Side-chain changes in a minibinder against a Nitrosomonas PqqD family protein

The site on this PqqD family protein (HPr-rel-A system, Nitrosomonas) poses a mixed chemical problem: a binder must satisfy the backbone of an exposed strand while accommodating aromatic, aliphatic and charged side chains around it. All structures and binding outcomes here are predictions from modeling, not measurements.

Target: MIWVNNLISGFDGIYWYPNSSLLRIEEWDGEFTVFQPESGKTHFLNEMGLRILTVLDRSPATLEAICQELSAYFSLQLDAQFPGQIIRTLQRYEALGLITRVKENE

Starting binder: SSARVAGLSEEQAEEAAKFMFSEATLDRIVSQFDAEKAEIIREARKELLASGLSDREKLSRFEEVIDEADGGKGNIIFDFYL

Co-folded model of the target and the binder:
């Protein structure tokens, strides 16, 4: 079992960059698919999951900035667990090749 | 896949199952398949919803059915977590 202690504090200074310039996005009945031509993968996303990619395509961002954009766009109240939900999605997207992290001071 | 599903909390699994098994999601999934495979997916969904399986088990089994219908390639990915 692998755990990352202090998960939230470990993301200071990390910016997320998109690979979405190669992605094909389609909307259907309030749902979304994202096709990665290089891998042949089709991702089924909800609107919030797609919005993360859209935010990063506009400007690379930190976890905190992404959370603020999502909270504003969806009119959500930030709670203590929201950043943890978002970072798990970012880590998933990174593993799938949709985004890349860059540490600012290195 | 099933490693991703196993890492979900019970609340996350419940929420993912609500989205994964909704009618809108079914329509989107089956639109990618011919009628024969679409029917296989529809019948599997019906049986999973009628089962006594946990939300995690239902998610994992349904993803397997869909992947097998697509040739077992791991190319259809569900990311409903938020």
């Amino acid at each position: 079992m692998i755990w990352v202690n202090n998960l939230i504090s470990g993301f200071d200074g990390i910016y997320w960059y998109p690979n979405s310039s190669l992605l094909r996005i389609e909307e259907w009945d309030g749902e979304f698919t994202v096709f990665q031509p290089e891998s042949g993968k089709t991702h089924f996303l909800n609107e919030m999951g797609l919005r993360i990619l859209t935010v990063l395509d506009r400007s690379p961002a930190t976890l905190e900035a992404i959370c603020q954009e999502l909270s504003a766009y969806f009119s959500l109240q930030l709670d203590a667990q929201f950043p943890g939900q978002i970072i798990r999605t970012l880590q998933r997207y990174e593993a799938l090749g949709l985004i890349t992290r860059v540490k600012e001071n290195e | 896949s099933s490693a991703r599903v196993a890492g979900l909390s019970e609340e996350q699994a419940e929420e993912a199952a609500k989205f994964m098994f909704s009618e809108a999601t079914l329509d989107r999934i089956v639109s990618q398949f011919d009628a024969e495979k679409a029917e296989i997916i529809r019948e599997a969904r019906k049986e999973l919803l009628a089962s006594g399986l946990s939300d995690r088990e239902k998610l994992s089994r349904f993803e397997e059915v869909i992947d097998e219908a697509d040739g077992g390639k791991g190319n259809i990915i569900f990311d409903f977590y938020l």

Initially, binder residues 75 to 79 pair with the target strand at Thr42 and Phe44. The binder's third helix also covers Phe44, and its terminal Leu82 reaches the target's helices. Every change is in the binder and is made on the best design so far.

1. D79F with Y81H is expected to give a much weaker binder. Loop residue Asp79 forms a salt bridge with target Arg92, which phenylalanine cannot, while Tyr81 only grazes target Thr89. The variant has no reliable pose, so neither change can be singled out.

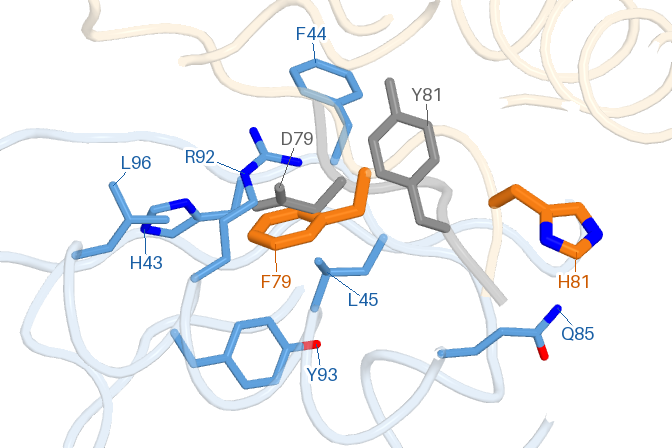
D79F and Y81H near target Leu45, Arg92 and Tyr93, with old side chains gray, new ones orange and target residues blue. The close-ups each come from a single predicted structure, whose polar contacts are dashed; only those that persist from model to model count as bonds in the text.

2. Q32E with I77R is expected to hurt. Helix residue Gln32 hardly meets the target, but strand residue Ile77 lies against target Lys41, His43 and Leu96. Arginine there puts positive charge near a lysine, possibly explaining why the placement becomes uncertain.

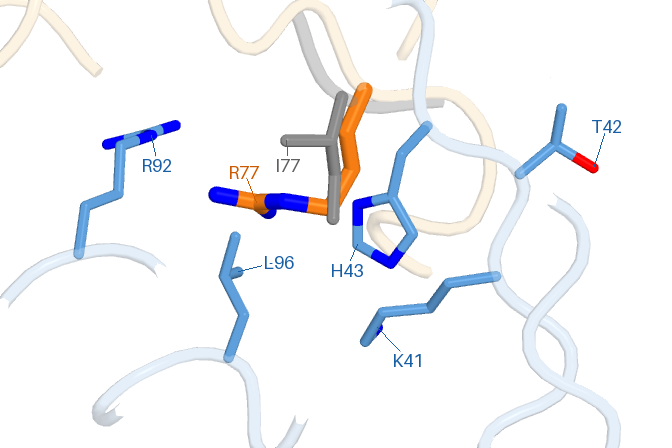
I77R with target Lys41, His43 and Leu96.

3. With L8Y and R28I, predicted binding is weaker. Loop residue Leu8 has no persistent target contact, whereas helix residue Arg28 rests against target Trp28 and Phe44 and hydrogen-bonds to Thr33. No dependable pose emerges; isoleucine may lack the necessary reach and polar tip.

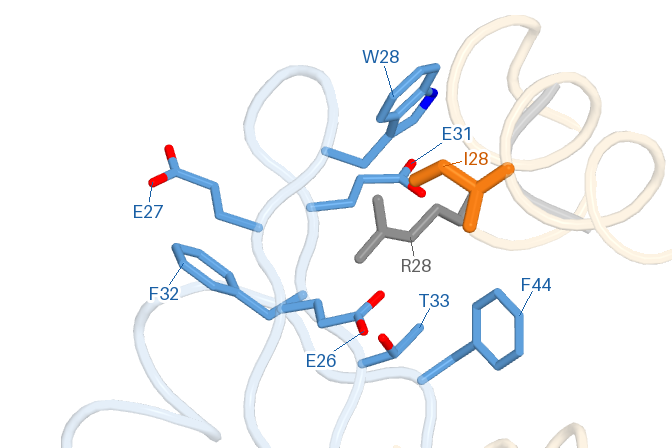
R28I, overlaid on the earlier pose, with target Trp28, Thr33 and Phe44.

4. F78N with Y81S is expected to hurt greatly. Strand residue Phe78 lies against target Phe44, and Tyr81 is peripheral. Replacing two rings with small polar groups plausibly removes support for the interface or fold, and the model finds no convincing arrangement.

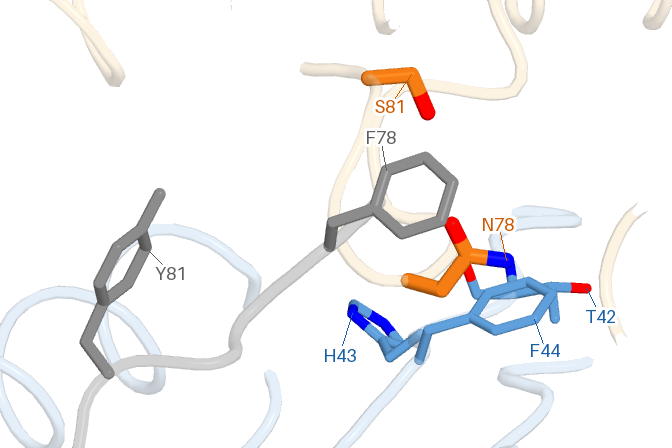
F78N and Y81S, overlaid on the earlier pose, with target Thr42, His43 and Phe44.

5. The variant carrying T25I and N75K is expected to be a weaker binder. In the third helix, Ile25 still touches target Glu31 but loses threonine's hydrogen bonds to it, and binder Arg28 no longer lies against target Thr33. Lys75 keeps the backbone bond to target Thr42, so the visible losses are on the helix side.

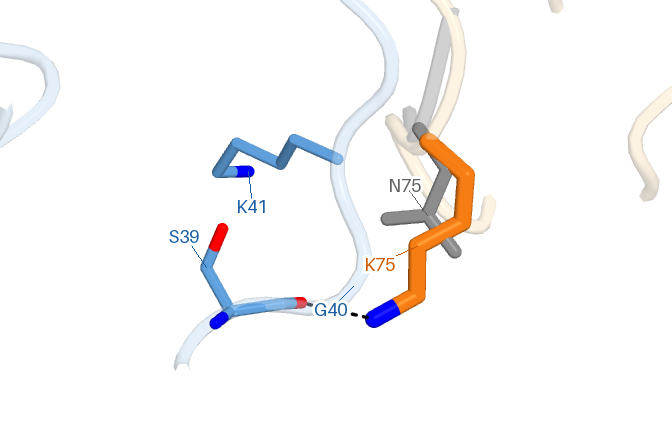
N75K with target Ser39, Gly40 and Lys41.

6. Predicted binding is much weaker after R28W and N75Y, and the pose is unresolved. Tryptophan may fit poorly where flexible Arg28 reaches target Trp28 and Thr33, although tyrosine at the start of the strand pairing could also contribute.

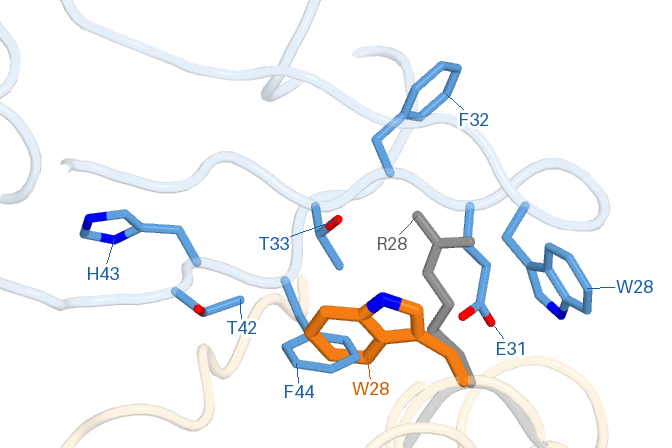
R28W, overlaid on the earlier pose, with target Trp28, Thr33 and Phe44.

7. L8F with I29Y is expected to give a much weaker binder. Leu8 lies off the interface, while helix residue Ile29 touches target Phe44. Tyrosine may crowd that ring, but without a trustworthy pose this remains an inference.

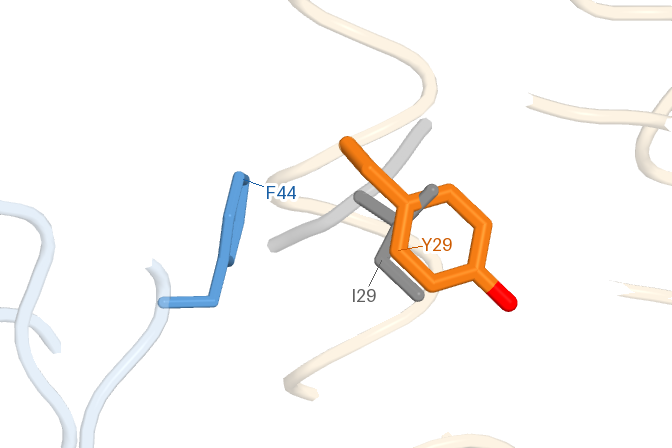
I29Y with target Phe44.

8. Q32L with D79L leaves predicted binding about the same. Leu32 settles against target Phe44, which glutamine only brushes. Leu79 gives up the salt bridge but touches target His43, Leu45, Arg92, Tyr93 and Leu96. Nonpolar contact may offset the lost charge pair, and the starting design remains the best so far.

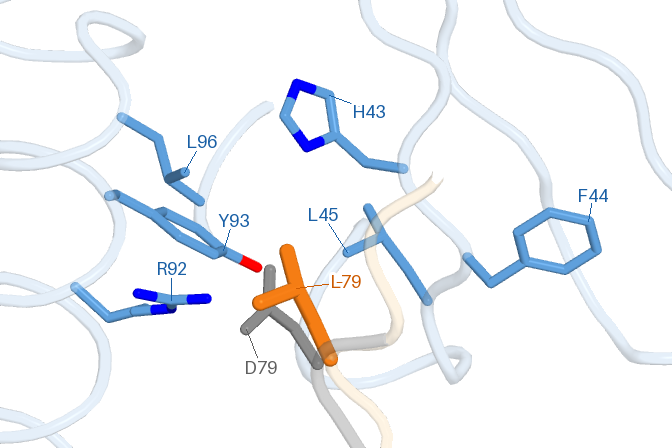
D79L with target His43, Leu45, Arg92, Tyr93 and Leu96.

9. F80M with L82A is expected to hurt badly. In the binder's tail, Phe80 touches target Phe44, and Leu82 sits among target Met48, Gln85 and Ile86. Alanine probably cannot fill that space, though the loss of a credible pose may reflect either change.

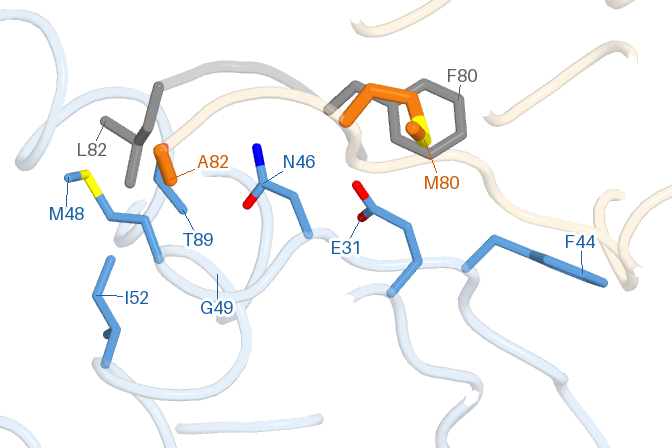
L82A and F80M with target Phe44, Met48 and Ile52.

10. Q32L with D34P is expected to give a stronger binder. Leu32 again meets target Phe44, a suitable partner for a nonpolar side chain. Pro34 makes no lasting target contact but might stiffen its loop. Binder Asp79 loses its contact with target Tyr93. Both changes are carried forward, with the credit undivided.

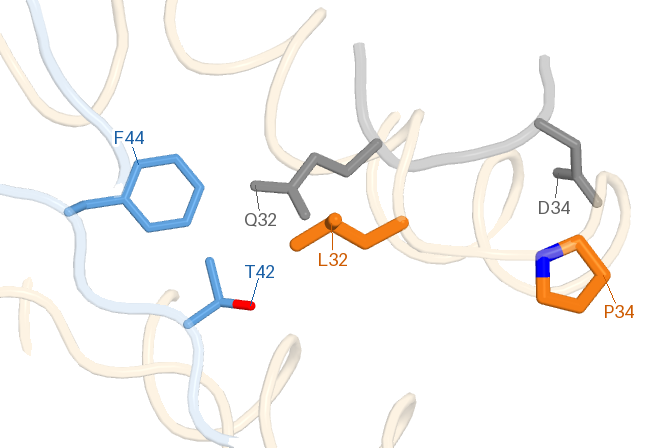
Q32L and D34P with target Thr42 and Phe44.

11. Predicted binding is weaker with A24N and F80K. Lys80, replacing a ring now only loosely in contact, gains a salt bridge with target Glu31, while helix residue Asn24 only skims target Asp29, which alanine rests against. Binder Ser22 and Thr25 lose hydrogen bonds to Glu31, and Arg28 loses its bond to target Thr33. The new charge pair apparently does not repay the rearrangement.

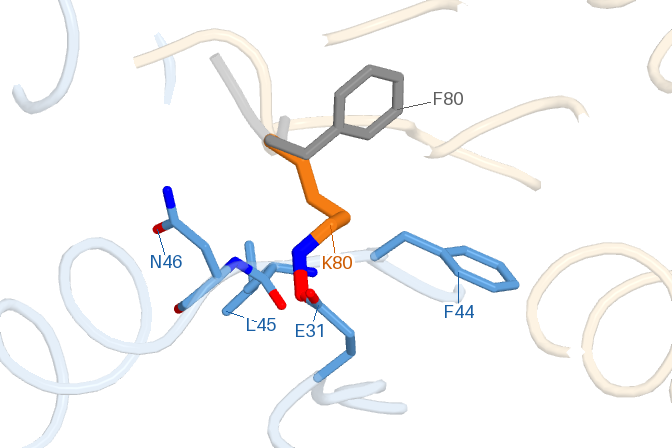
F80K with target Glu31, Phe44 and Asn46.

12. L32F with D79F is expected to hurt greatly. Rings replace the leucine against target Phe44 and the aspartate paired with target Arg92, and no reliable pose remains. Both variants containing Phe79 fare this way, suggesting a poor fit, though it is never tested alone.

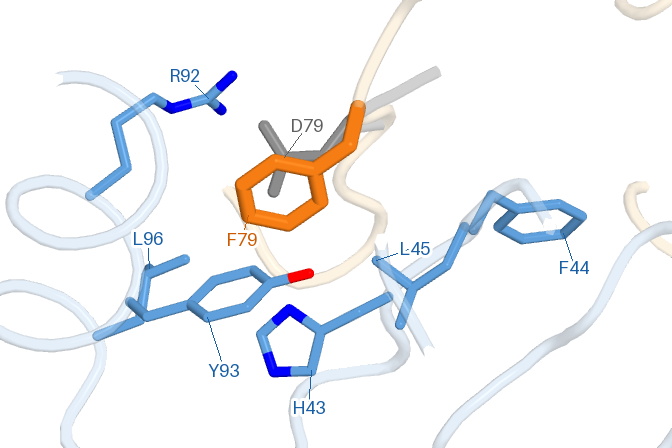
D79F with target Leu45, Arg92 and Tyr93.

13. I29A with S60L is expected to help. Ala29 still touches target Phe44, and binder Ala24 gains contact with target Trp28, so the smaller side chain may let the helix sit closer. Position 60, in the fifth helix, stays off the interface, and any contribution from it is presumably indirect. Both changes are kept.

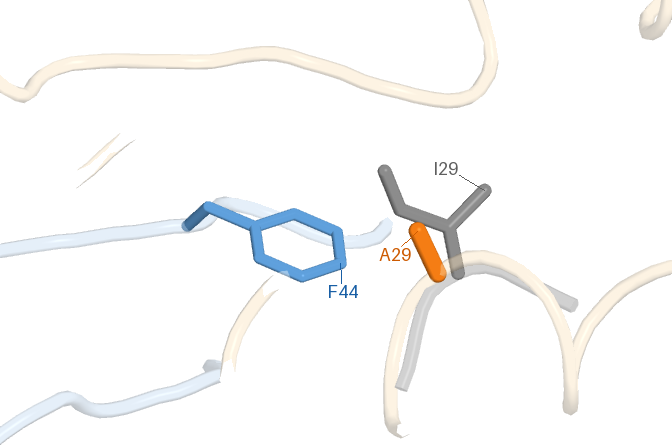
I29A with target Phe44.

14. F19Q with L59I makes little difference to predicted binding. In the second helix, Gln19 exchanges phenylalanine's contacts with target Glu31 and Asn46 for a hydrogen bond to Asn46, apparently an even trade. Position 59 has no regular target contact, and neither change is retained.

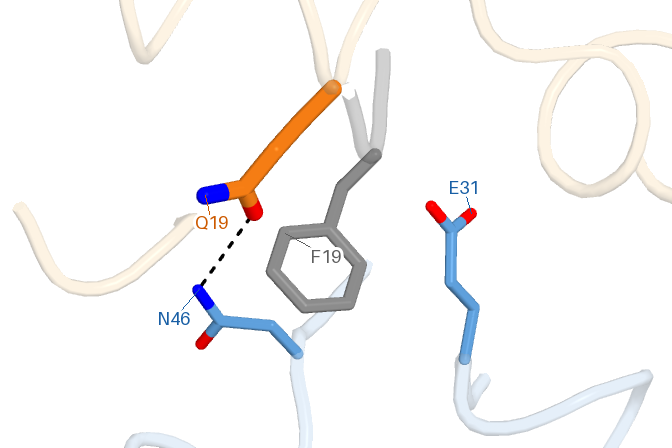
F19Q with target Glu31 and Asn46.

15. The D55A and I77V variant is expected to be a weaker binder. Val77 preserves the strand pairing but loses contact with target His43 and Leu96, and binder Leu82 leaves target Gln85. Looser packing may be responsible, although Ala55, away from the interface, could affect the fold.

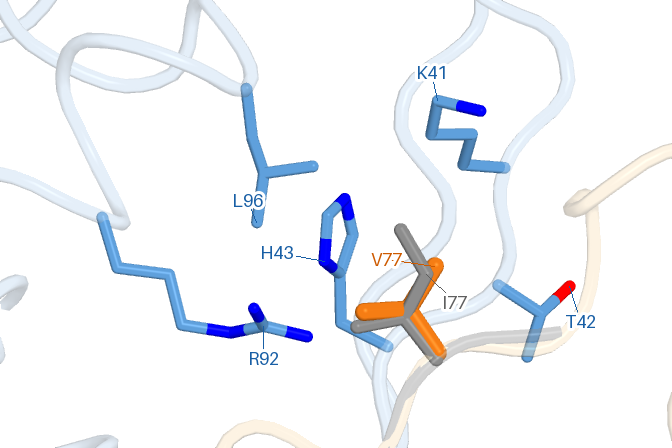
I77V with target Lys41, His43 and Leu96.

16. Predicted binding is essentially unchanged by F19Q and N75K, which are not kept. Gln19 touches target Asn46 without hydrogen-bonding to it, and Lys75 retains the backbone bond to target Thr42. Binder Phe80 gains a backbone bond to Asn46 while Ser22 and Thr25 lose their bonds to target Glu31, suggesting those are replaceable.

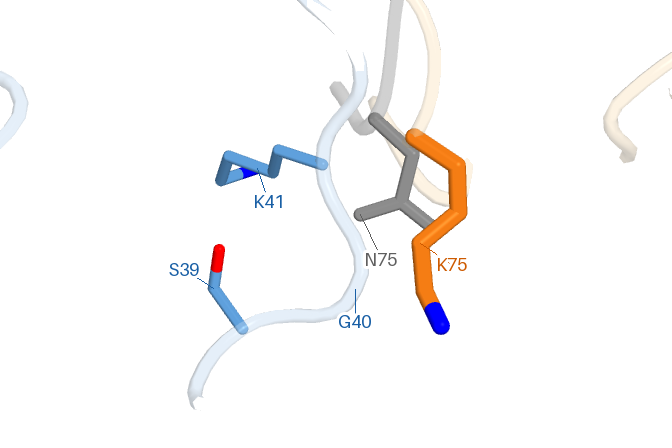
N75K with target Ser39, Gly40 and Lys41.

17. R4L with I77V is expected neither to help nor to hurt, and is set aside. In the first helix, Leu4 keeps contact with target Arg92 while removing a neighboring positive charge. Val77 this time holds target His43 and Leu96 but loses Lys41, so its effect seems to depend on context.

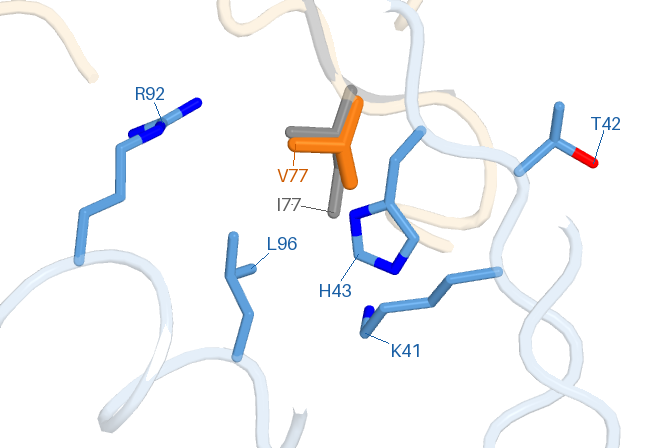
I77V with target Lys41, His43 and Leu96.

18. R4L with F19Q is expected to give a stronger binder, and both are kept. Leu4 removes the like-charge pairing with target Arg92, and Gln19 hydrogen-bonds to target Asn46. Arg92 gains a backbone hydrogen bond from binder Phe78 and closer contact with Asp79, perhaps because repulsion is relieved. Neither change improves the prediction with its earlier partners, so the benefit may require the combination.

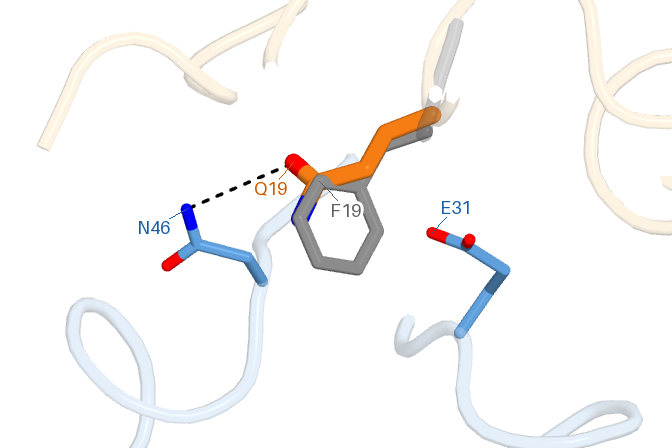
F19Q with target Glu31 and Asn46.

The best design overall carries R4L, F19Q, I29A, Q32L, D34P and S60L. Its interface is modeled with confidence, and it is expected to be a much stronger binder than the starting design.

Final binder: SSALVAGLSEEQAEEAAKQMFSEATLDRAVSLFPAEKAEIIREARKELLASGLSDREKLLRFEEVIDEADGGKGNIIFDFYL

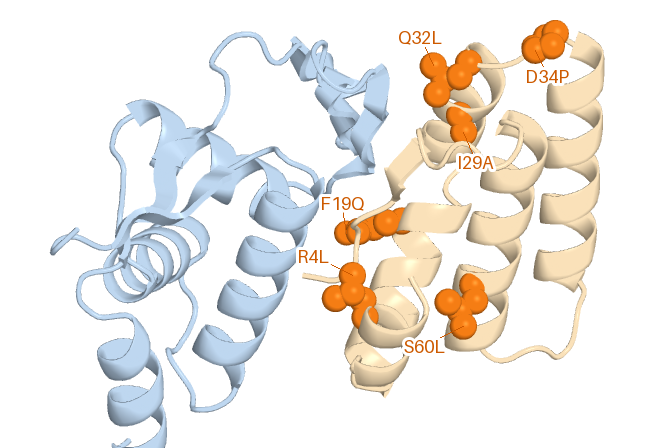
The final complex, with the target pale blue, the binder pale orange and side chains that differ from the start as orange spheres.

The predictions favor a binder that pairs its backbone with target Thr42 and Phe44 and surrounds the Phe44 ring with nonpolar groups: small Ala29, medium Leu32 and Ile76, and aromatic Phe78 and Phe80. Binder Ile77 covers target His43 and Leu96, and Leu82 fills the space by target Met48 and Ile86. On the polar rim, they favor long, charged Arg28 reaching target Glu26, Trp28 and Thr33, and Gln19 bonding to target Asn46. Near target Arg92, they favor Asp79, with leucine apparently tolerated, and an uncharged residue at binder position 4. Although changes are tested only in pairs, the predictions argue against aromatic rings at binder positions 28, 29, 32 and 79, positive charge at 77 or 80, and small side chains at 78 or 82.